Target, BTB/POZ domain-containing protein KCTD7 from Neognathae: MVVVTGQNKVSATPDDAMSSSDAEDDFQEPATPTATQAAQALPLLPQQFPEVVPLNVGGMFFTTRLSTLRRYEDTMLAAMFSGRHYIPTDAEGRYFIDRDGTYFGDILNFLRSGELPPRERVRSVYKEAQYYSIGPLLDNLEDIQPLKGEKVRQAFLGLMPYYKDHLERIIEIAKLRAMQRKARFAKLKVCVFKEEMPITPYECPHFNSLRFERSESEAKLFEHHCEVDVSFGPWEAVADVYDLLHCIVTDLSARGITVDHQCIGVCDKHLINHYYCKRPIYEFKITWW

Starting minibinder: SRRREERKRREEEAQREAKKYLKEHAKKMRPLFLELLEIAKSGDDSPENQERMEEIMREMEELRKRRDKATREYMRFIARN

Predicted structure:
């Protein structure tokens, strides 16, 4: 049986070889090398890396110990530098990683000593840590700001069904009004309420003040609609409405939309007897540019 | 990692318990609110009815306090976990 060549080792030629026609295996041949190619063909152990590893990460250069790259076994870096894979080098012999190197120094500092990046780089380092599958770094970053606060914020929003739908509705109404006025901003009224049952006595209950007709049903009471553009509720998990308002501002700001809000009063619709709706009404000023 | 998976599992369980608590809260609150409405619709402003309405409002407020405490405990667990 003559020679078989594989593709996974391309010295000076881009070939697919590990063998020829079907008929073989494992072998073949391959190749008659020059002295340089004969040295490459030596039946050596799995690929060896130097103790001090020169790296090129997207054109940024780093130098670190092999043991640093292998510190945590279940990472992409440990796999890449395990000796089981070929890693191409640049013209200067640096092992090349085709990633943005801007935050790689922070990755290495964590692998070296557990050092975490400063707050302003946490999100960016987190993205690279995800790519390299560095579980311990991800765990540590999730426990500090700003990611810790974002996790808590998402848990808060997780108790509020339809939050995203209501947010999109706010955006759609604001867009329509800004377009109609040919303006960079729009105003709308948003009702934010905590209780499913909207009735809270505005005044001390008093039967002598009844203006309710008996023809009104319990179904009408539960179908109450405040005179607003969007109703946010019921939000029984909300202890402080400012937490919800903060989330709205935060999520719109992430889209480049500025929101100013002001409480302008409460809904005063009569419900039954002397009970009135007391749901707060906020005026939102939404600015696109 | 196994610790990240276990942490996520505990957080998901806590969220389920918080949502369950909110459902049970609504089940307790609804009959109190309906009784309050029935007294108001009767037009009967006897001292007995006024006392009962005050009692209902106190009980509803106590349920709201317990709900708010449970929600805060959930949020603190998420923040610490």
């Amino acid at each position: 049986m003559v020679v078989v060549t594989g593709q996974n080792k391309v010295s000076a030629t881009p070939d697919d070889a590990m063998s020829s026609s079907d008929a073989e295996d494992d072998f073949q041949e391959p190749a008659t090398p020059t002295a340089t190619q004969a040295a490459q063909a030596l039946p050596l152990l799995p690929q060896q890396f130097p103790e001090v590893v020169p790296l090129n990460v997207g054109g940024m250069f780093f130098t670190t110990r092999l043991s640093t790259l292998r510190r945590y076994e279940d990472t992409m870096l440990a796999a890449m530098f395990s000796g089981r894979h070929y890693i191409p080098t640049d013209a200067e012999g640096r092992y090349f990683i085709d990633r943005d190197g801007t935050y790689f120094g922070d990755i290495l500092n964590f692998l070296r000593s557990g050092e975490l990046p400063p707050r302003e780089r946490v999100r960016s380092v987190y993205k690279e840590a995800q790519y390299y599958s560095i579980g311990p770094l991800l765990d540590n970053l999730e426990d500090i700001q700003p990611l810790k606060g974002e996790k808590v914020r998402q848990a808060f929003l997780g108790l509020m069904p339809y939050y995203k739908d209501h947010l999109e509705r706010i955006i759609e109404i604001a867009k329509l009004r800004a377009m109609q006025r040919k303006a960079r901003f729009a105003k709308l009224k948003v009702c934010v309420f905590k209780e499913e049952m909207p009735i809270t006595p505005y005044e001390c209950p008093h039967f002598n003040s009844l203006r309710f007709e008996r023809s009104e049903s319990e179904a009408k009471l539960f179908e109450h609609h405040c005179e607003v553009d969007v109703s946010f509720g019921p939000w029984e998990a909300v202890a402080d409405v400012y937490d919800l308002l903060h989330c709205i501002v935060t999520d719109l700001s992430a889209r480049g939309i500025t929101v100013d809000h002001q409480c302008i009063g409460v809904c005063d619709k009569h419900l039954i007897n002397h009970y009135y709706c007391k749901r707060p009404i906020y005026e939102f000023k939404i600015t696109w540019w | 990692s196994r610790r990240r998976e276990e942490r996520k599992r505990r957080e998901e369980e806590a969220q389920r318990e918080a949502k369950k608590y909110l459902k049970e809260h609504a089940k307790k609150m609804r009959p109190l609110f309906l009784e309050l409405l029935e007294i108001a619709k009767s037009g009967d402003d006897s001292p007995e009815n006024q006392e009962r309405m005050e009692e209902i409002m106190r009980e509803m407020e106590e349920l709201r306090k317990r709900r708010d405490k449970a929600t805060r405990e959930y949020m603190r667990f998420i923040a610490r976990n």

Every structure here is predicted, and every binding outcome is computed from those structures rather than measured.

## Step 1: Positions 7 and 18

Binder Arg7 forms salt bridges with target Glu142 and Asp143, near the like-charged Lys151, while binder Ala18 grazes target Leu159. What do Arg7Asn and Ala18Trp do?

Result: They are predicted to impair binding greatly, so the starting sequence remains the working design. Asn7 makes no lasting contact. Trp18 reaches target Leu159 and Ala237, but the binder shifts, parting its Tyr74 from target Ala155 and its Met75 from target Val152. Lost charge pairing, added bulk or both may be responsible.

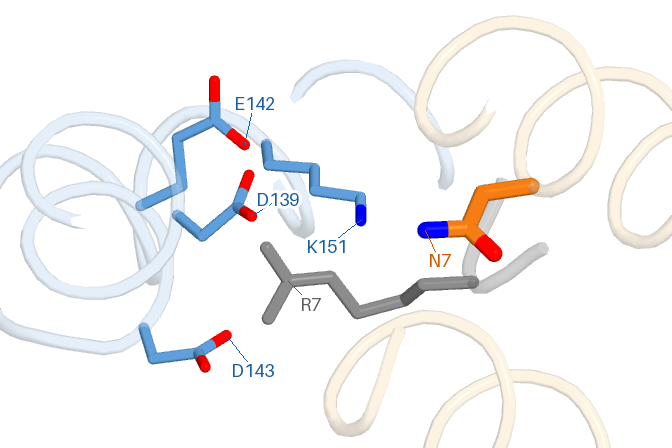
Arg7Asn near target Glu142, Asp143 and Lys151, with the old side chain gray, the new one orange and target residues blue. Dashes in these pictures mark polar contacts in a single prediction; the text goes by what most predictions agree on, which may be fewer bonds.

## Step 2: Positions 11 and 81

Binder Glu11 rests against target Lys151 in a salt bridge, and the terminal Asn81 brushes target Asp143, Lys148 and Lys151. How do Glu11Asp and Asn81Lys fare?

Result: Predicted binding is essentially unchanged, and neither is kept. The shorter Asp11 preserves the bridge, while Lys81 only skims target Asp143 and Lys148, probably too lightly to matter. Elsewhere, binder Met57 meets target Pro201.

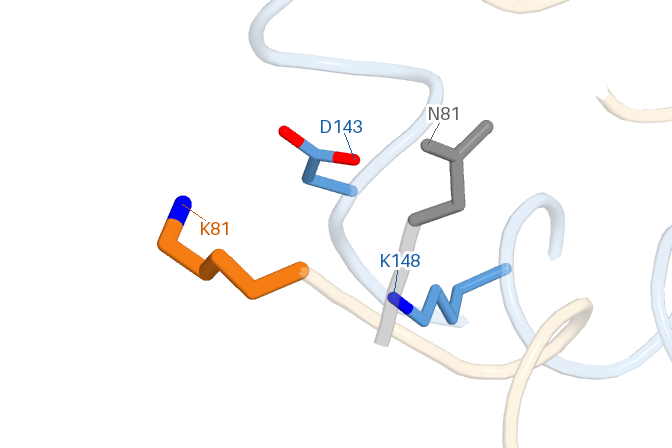
Asn81Lys near target Asp143 and Lys148, with the old binder overlaid on the new pose.

## Step 3: Positions 11 and 15

Binder Gln15 lightly contacts target Ala155, Gly158 and Leu159, a helical turn from Glu11 and its bridge to target Lys151. What if Gln15Met accompanies Glu11Asp?

Result: The variant underperforms severely in silico and is discarded. Neither new residue holds a stable contact. Since Asp11 keeps its bridge in step 2, suspicion falls on Met15 or the combination, though Gln15's faint contacts hardly explain so large a drop.

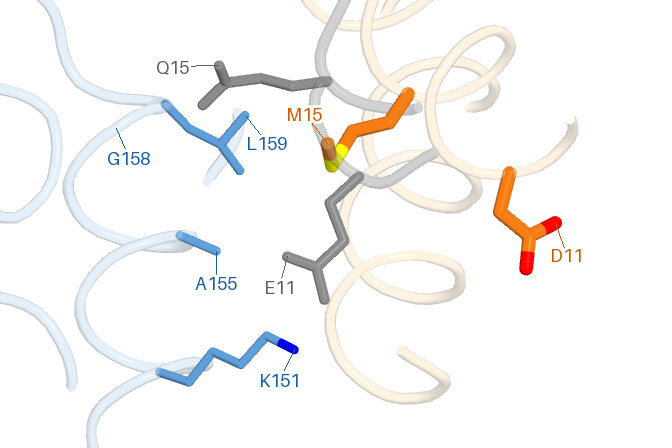
Gln15Met and Glu11Asp beside target Lys151, Ala155, Gly158 and Leu159.

## Step 4: Positions 37 and 41

Binder Leu37 lies against target Leu221 and Ile272, and binder Lys41 just reaches target Phe212. What follows from Leu37Tyr and Lys41Leu?

Result: The variant ties in silico with the working design, which stays. Tyr37 adds target Phe222 and a hydrogen bond to the Leu221 backbone, while Leu41 meets target Glu218 and Ile272. These extra contacts bring no evident advantage.

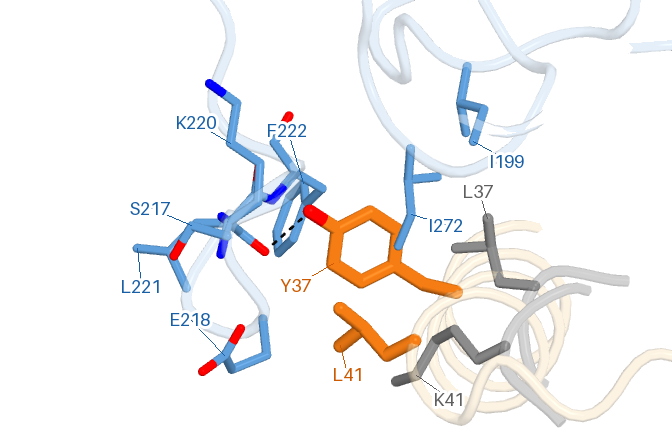
Leu37Tyr and Lys41Leu among target Glu218, Leu221, Phe222 and Ile272.

## Step 5: Positions 64 and 71

On the binder's second helix, Arg64 forms a salt bridge with target Glu195, and Thr71 touches target Ala237. What is the effect of Arg64Tyr and Thr71Ile?

Result: Modelled binding holds level, and the pair is set aside. In a shifted pose, Tyr64 contacts target Glu195 without the bridge, and Ile71 spans target Leu159 and Ala237. A hydrophobic gain may offset an electrostatic loss.

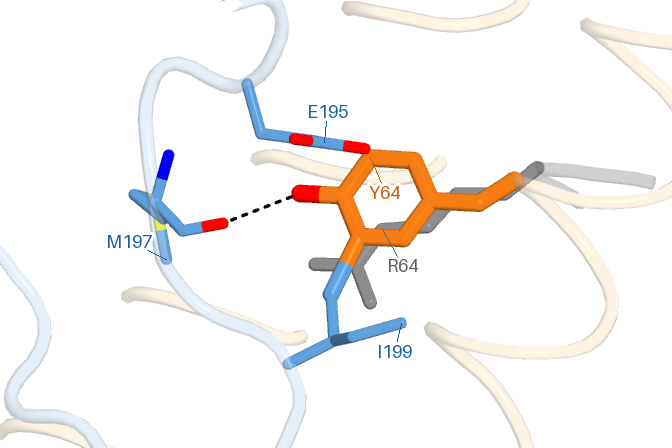
Arg64Tyr beside target Glu195, Met197 and Ile199.

## Step 6: Positions 38 and 75

Binder Glu38 sits near target Glu218, also negative, and binder Met75 contacts target Val152 and Phe156. How does a design with Glu38Arg and Met75Leu compare?

Result: It outperforms in silico and becomes the working design. Arg38 only grazes target Glu218, suggesting relief of repulsion rather than a new salt bridge. Leu75 settles against target Ala155 and Phe156, and may fit this nonpolar patch more snugly. Binder Leu37 loses target Leu221. Neither change can be credited alone.

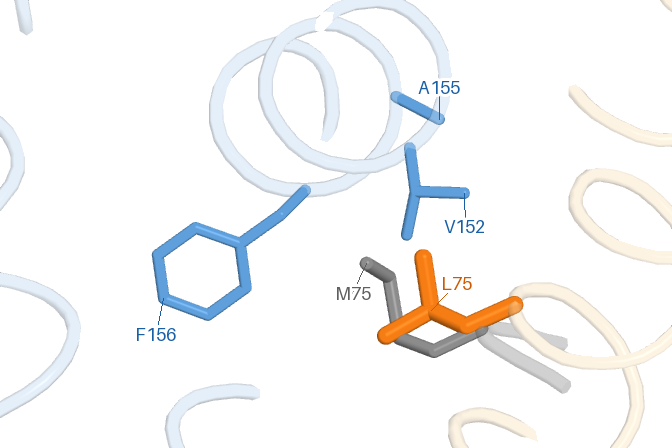
Met75Leu beside target Val152, Ala155 and Phe156.

## Step 7: Positions 11 and 33

Binder Phe33 now rests on target Met197 and Ile199, while Glu11 still pairs with target Lys151. What comes of Glu11Asp with Phe33Trp?

Result: Computed binding is about the same, so neither carries forward. Asp11 retains the bridge, and Trp33 extends to target Pro201, Phe207 and Phe222. Binder Leu37 regains target Leu221, but binder Met60 loses target Met197, so gains and losses may cancel.

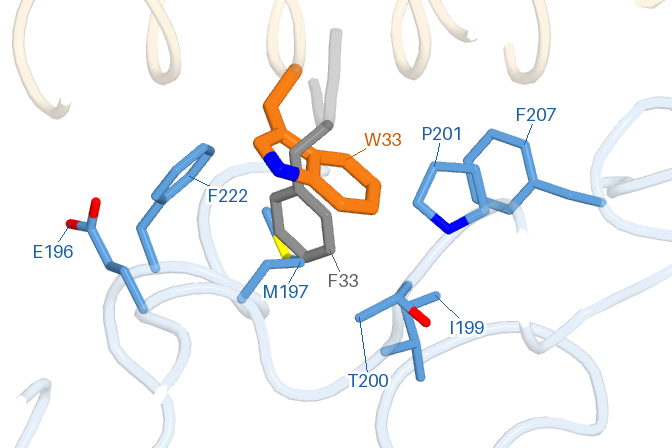
Phe33Trp among target Met197, Ile199, Pro201, Phe207 and Phe222.

## Step 8: Positions 37 and 57

Binder Leu37 touches target Phe222, and binder Met57 touches target Tyr275. Do Leu37Ile and Met57Leu make a difference?

Result: They are neutral in silico and are not adopted. The binder moves, placing Ile37 against target Phe207, Glu218, Leu221 and Ile272, and Leu57 against target Pro201. Binder Arg30 gains a salt bridge to target Glu196, but Arg7 nears the like-charged target Lys148 and Met60 leaves target Met197. The two arrangements seem comparably favorable.

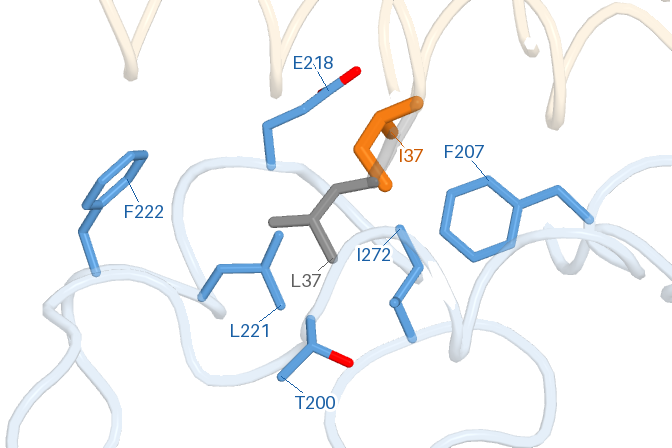
Leu37Ile among target Phe207, Glu218, Leu221, Phe222 and Ile272.

## Step 9: Positions 36 and 53

Binder Leu36 skims target Met197 and Tyr275, and binder Met53 leans on that same tyrosine. What happens with Leu36Ala and Met53Leu?

Result: Predicted binding scarcely moves, and the working design stands. Ala36 has no persistent contact, Leu53 merely brushes target Asn273, and binder Arg7 loses its bridge to target Glu142. The replaced side chains probably contribute little.

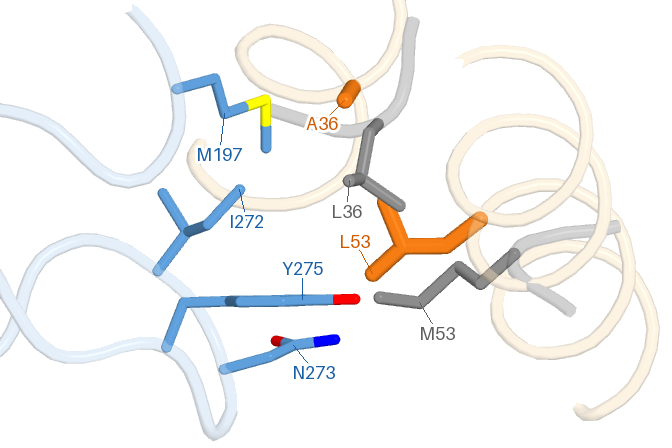
Met53Leu and Leu36Ala near target Met197, Asn273 and Tyr275.

## Step 10: Positions 37 and 78

Binder Leu37 contacts target Phe222, while Ile78, in the second helix, nestles among target Lys151, Val152 and Ala155. What do Leu37Glu and Ile78Pro bring?

Result: They are predicted to impair binding sharply and are rejected. The pose shifts, leaving Glu37 against target Leu221 and Phe222, and Pro78 only grazing target Lys148. A charge on a hydrophobic surface is probably costly, and proline can distort a helix besides giving up the isoleucine's packing. Either could dominate.

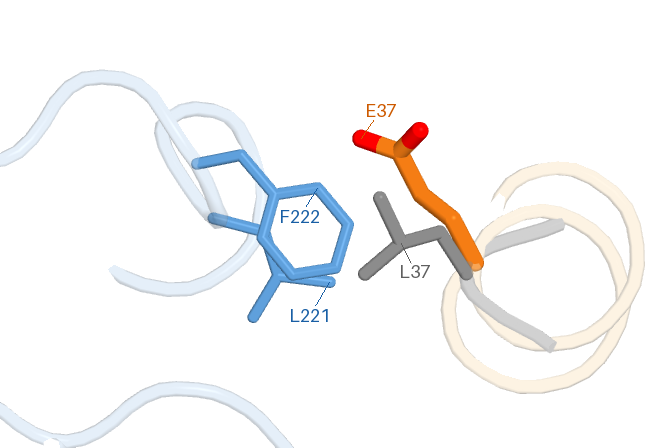
Leu37Glu beside target Leu221 and Phe222, with the old binder overlaid on the new pose.

## Step 11: Positions 41 and 71

Binder Lys41 now hydrogen-bonds to target Ser217 and lies along Ile272, while binder Thr71 meets target Ala237. How do Lys41Thr and Thr71Phe perform?

Result: The pair underperforms in silico and is dropped. Thr41 keeps target Ile272 but lacks the hydrogen bond. Phe71 reaches target Phe156, Leu159 and Ala237 as the binder repositions. The missing bond, or a ring too large for this site, may outweigh the added packing.

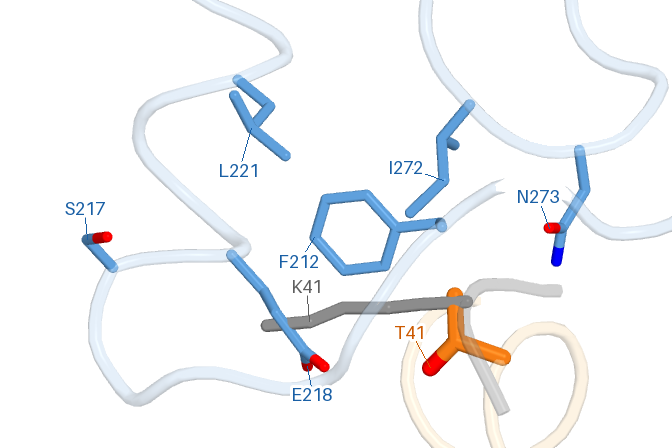
Lys41Thr near target Ser217, Glu218 and Ile272.

## Step 12: Positions 33 and 74

Binder Phe33 contacts target Met197 and Ile199, and binder Tyr74 covers target Ala155 and Leu159. Where do Phe33Trp and Tyr74Phe leave the design?

Result: It stays level in silico, and neither is retained. Trp33 touches target Met197 and Phe222, and binder Met60 again loses Met197. Phe74 keeps the tyrosine's partners, suggesting that the ring matters more than the hydroxyl.

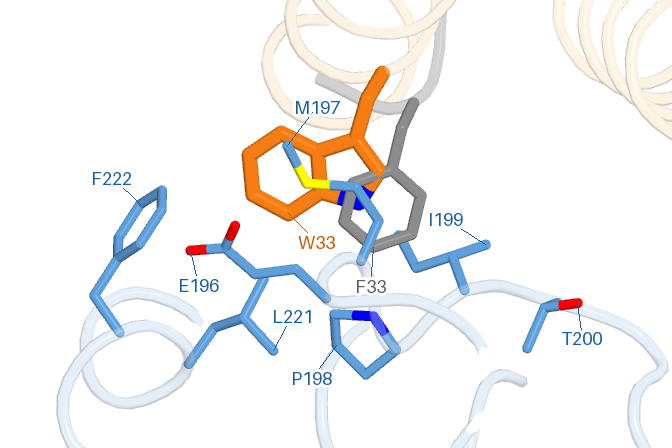
Phe33Trp beside target Met197, Ile199 and Phe222.

## Step 13: Positions 33 and 37

Binder Phe33, on target Met197 and Ile199, lies a turn from Leu37, on target Phe222. What about Phe33Ile with Leu37Met?

Result: No clear difference in binding is predicted, so the working design is unchanged. Ile33 meets target Met197 and Phe222, Met37 meets target Phe207 and Phe222, and binder Arg30 pairs with target Glu218. This surface apparently accepts several hydrophobic shapes.

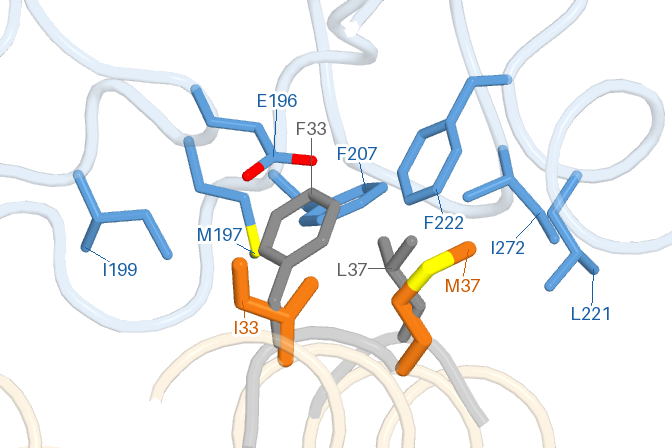
Phe33Ile and Leu37Met among target Met197, Ile199, Phe207 and Phe222.

## Step 14: Positions 4 and 7

Binder Arg4 lies against target Leu138 and Asp139 and forms salt bridges with Asp139 and Glu142. Binder Arg7 pairs with target Glu142 and Asp143. What do Arg4Glu and Arg7Met do?

Result: They are predicted to impair binding and are left behind. Glu4 puts negative charge beside target Asp139, Met7 finds no stable partner, and the pose moves. As in step 1, removing positive charge from opposite this acidic patch is a likely cause.

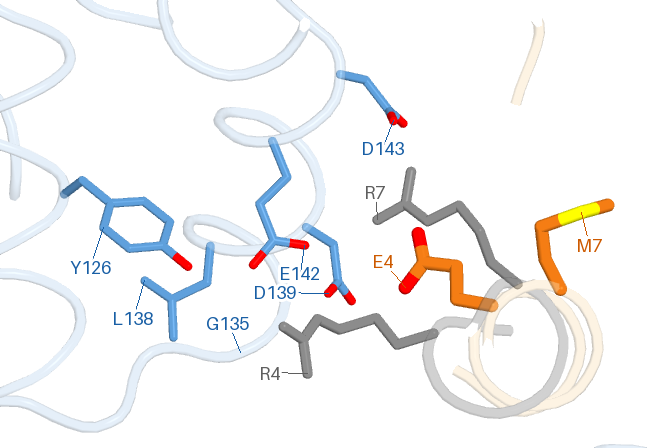
Arg4Glu and Arg7Met near target Leu138, Asp139, Glu142 and Asp143.

## Step 15: Positions 37 and 71

Binder Leu37 rests against target Phe222, and binder Thr71 against target Ala237. How do Leu37Phe and Thr71Val fare?

Result: Together they are predicted to improve binding, and both join the working design. Phe37 covers target Leu221 and Phe222, while Val71 spans target Leu159 and Ala237. Binder Asn81 gains a backbone hydrogen bond to target Lys151, though binder Asp68 loses its bridge to target Lys194. Better hydrophobic fit is plausible, but similar contacts bring no gain in steps 4 and 5, so contacts alone do not explain it.

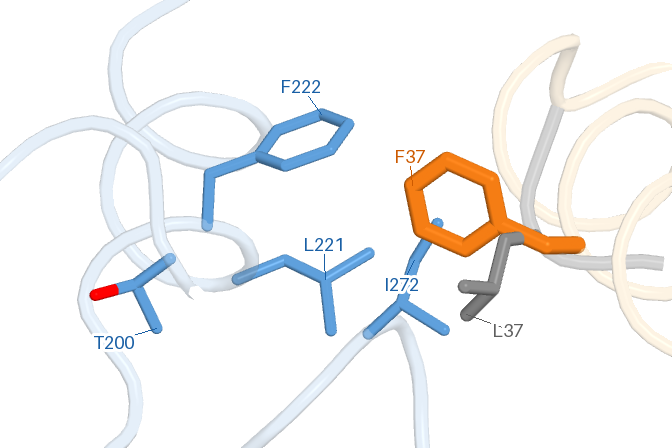
Leu37Phe beside target Leu221, Phe222 and Ile272.

## What the predictions favor

The best design carries Glu38Arg, Met75Leu, Leu37Phe and Thr71Val. It far outperforms the start in silico, and its interface is predicted with confidence.

Final sequence: SRRREERKRREEEAQREAKKYLKEHAKKMRPLFLELFRIAKSGDDSPENQERMEEIMREMEELRKRRDKAVREYLRFIARN

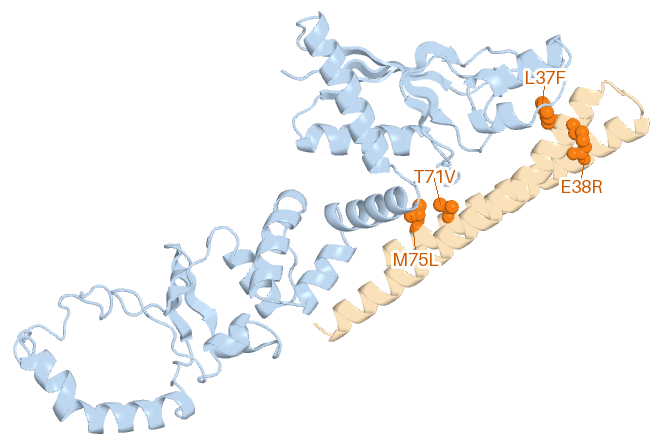
The final complex, with the target pale blue, the binder pale orange and side chains that differ from the start as orange spheres.

The predictions favor arginines at binder positions 4 and 7, facing target Asp139, Glu142 and Asp143. The best design also keeps an acid at 11 for target Lys151, and arginines at 64 and 67 for target Glu195. At 38, near target Glu218, arginine appears preferable to glutamate.

Two hydrophobic patches carry much of the rest. Binder positions 33 and 37 face target Met197, Leu221 and Phe222 and accept various large nonpolar residues, with phenylalanine at both in the best design. Target Val152, Ala155, Phe156, Leu159 and Ala237 appear to suit a compact valine at binder position 71, an aromatic ring at 74, leucine at 75 and isoleucine at 78.

Because the changes come in pairs, individual blame is uncertain. The predictions nonetheless argue against removing the arginines at 4 and 7, and against tryptophan at 18, methionine at 15, glutamate at 37, threonine at 41, phenylalanine at 71 and proline at 78.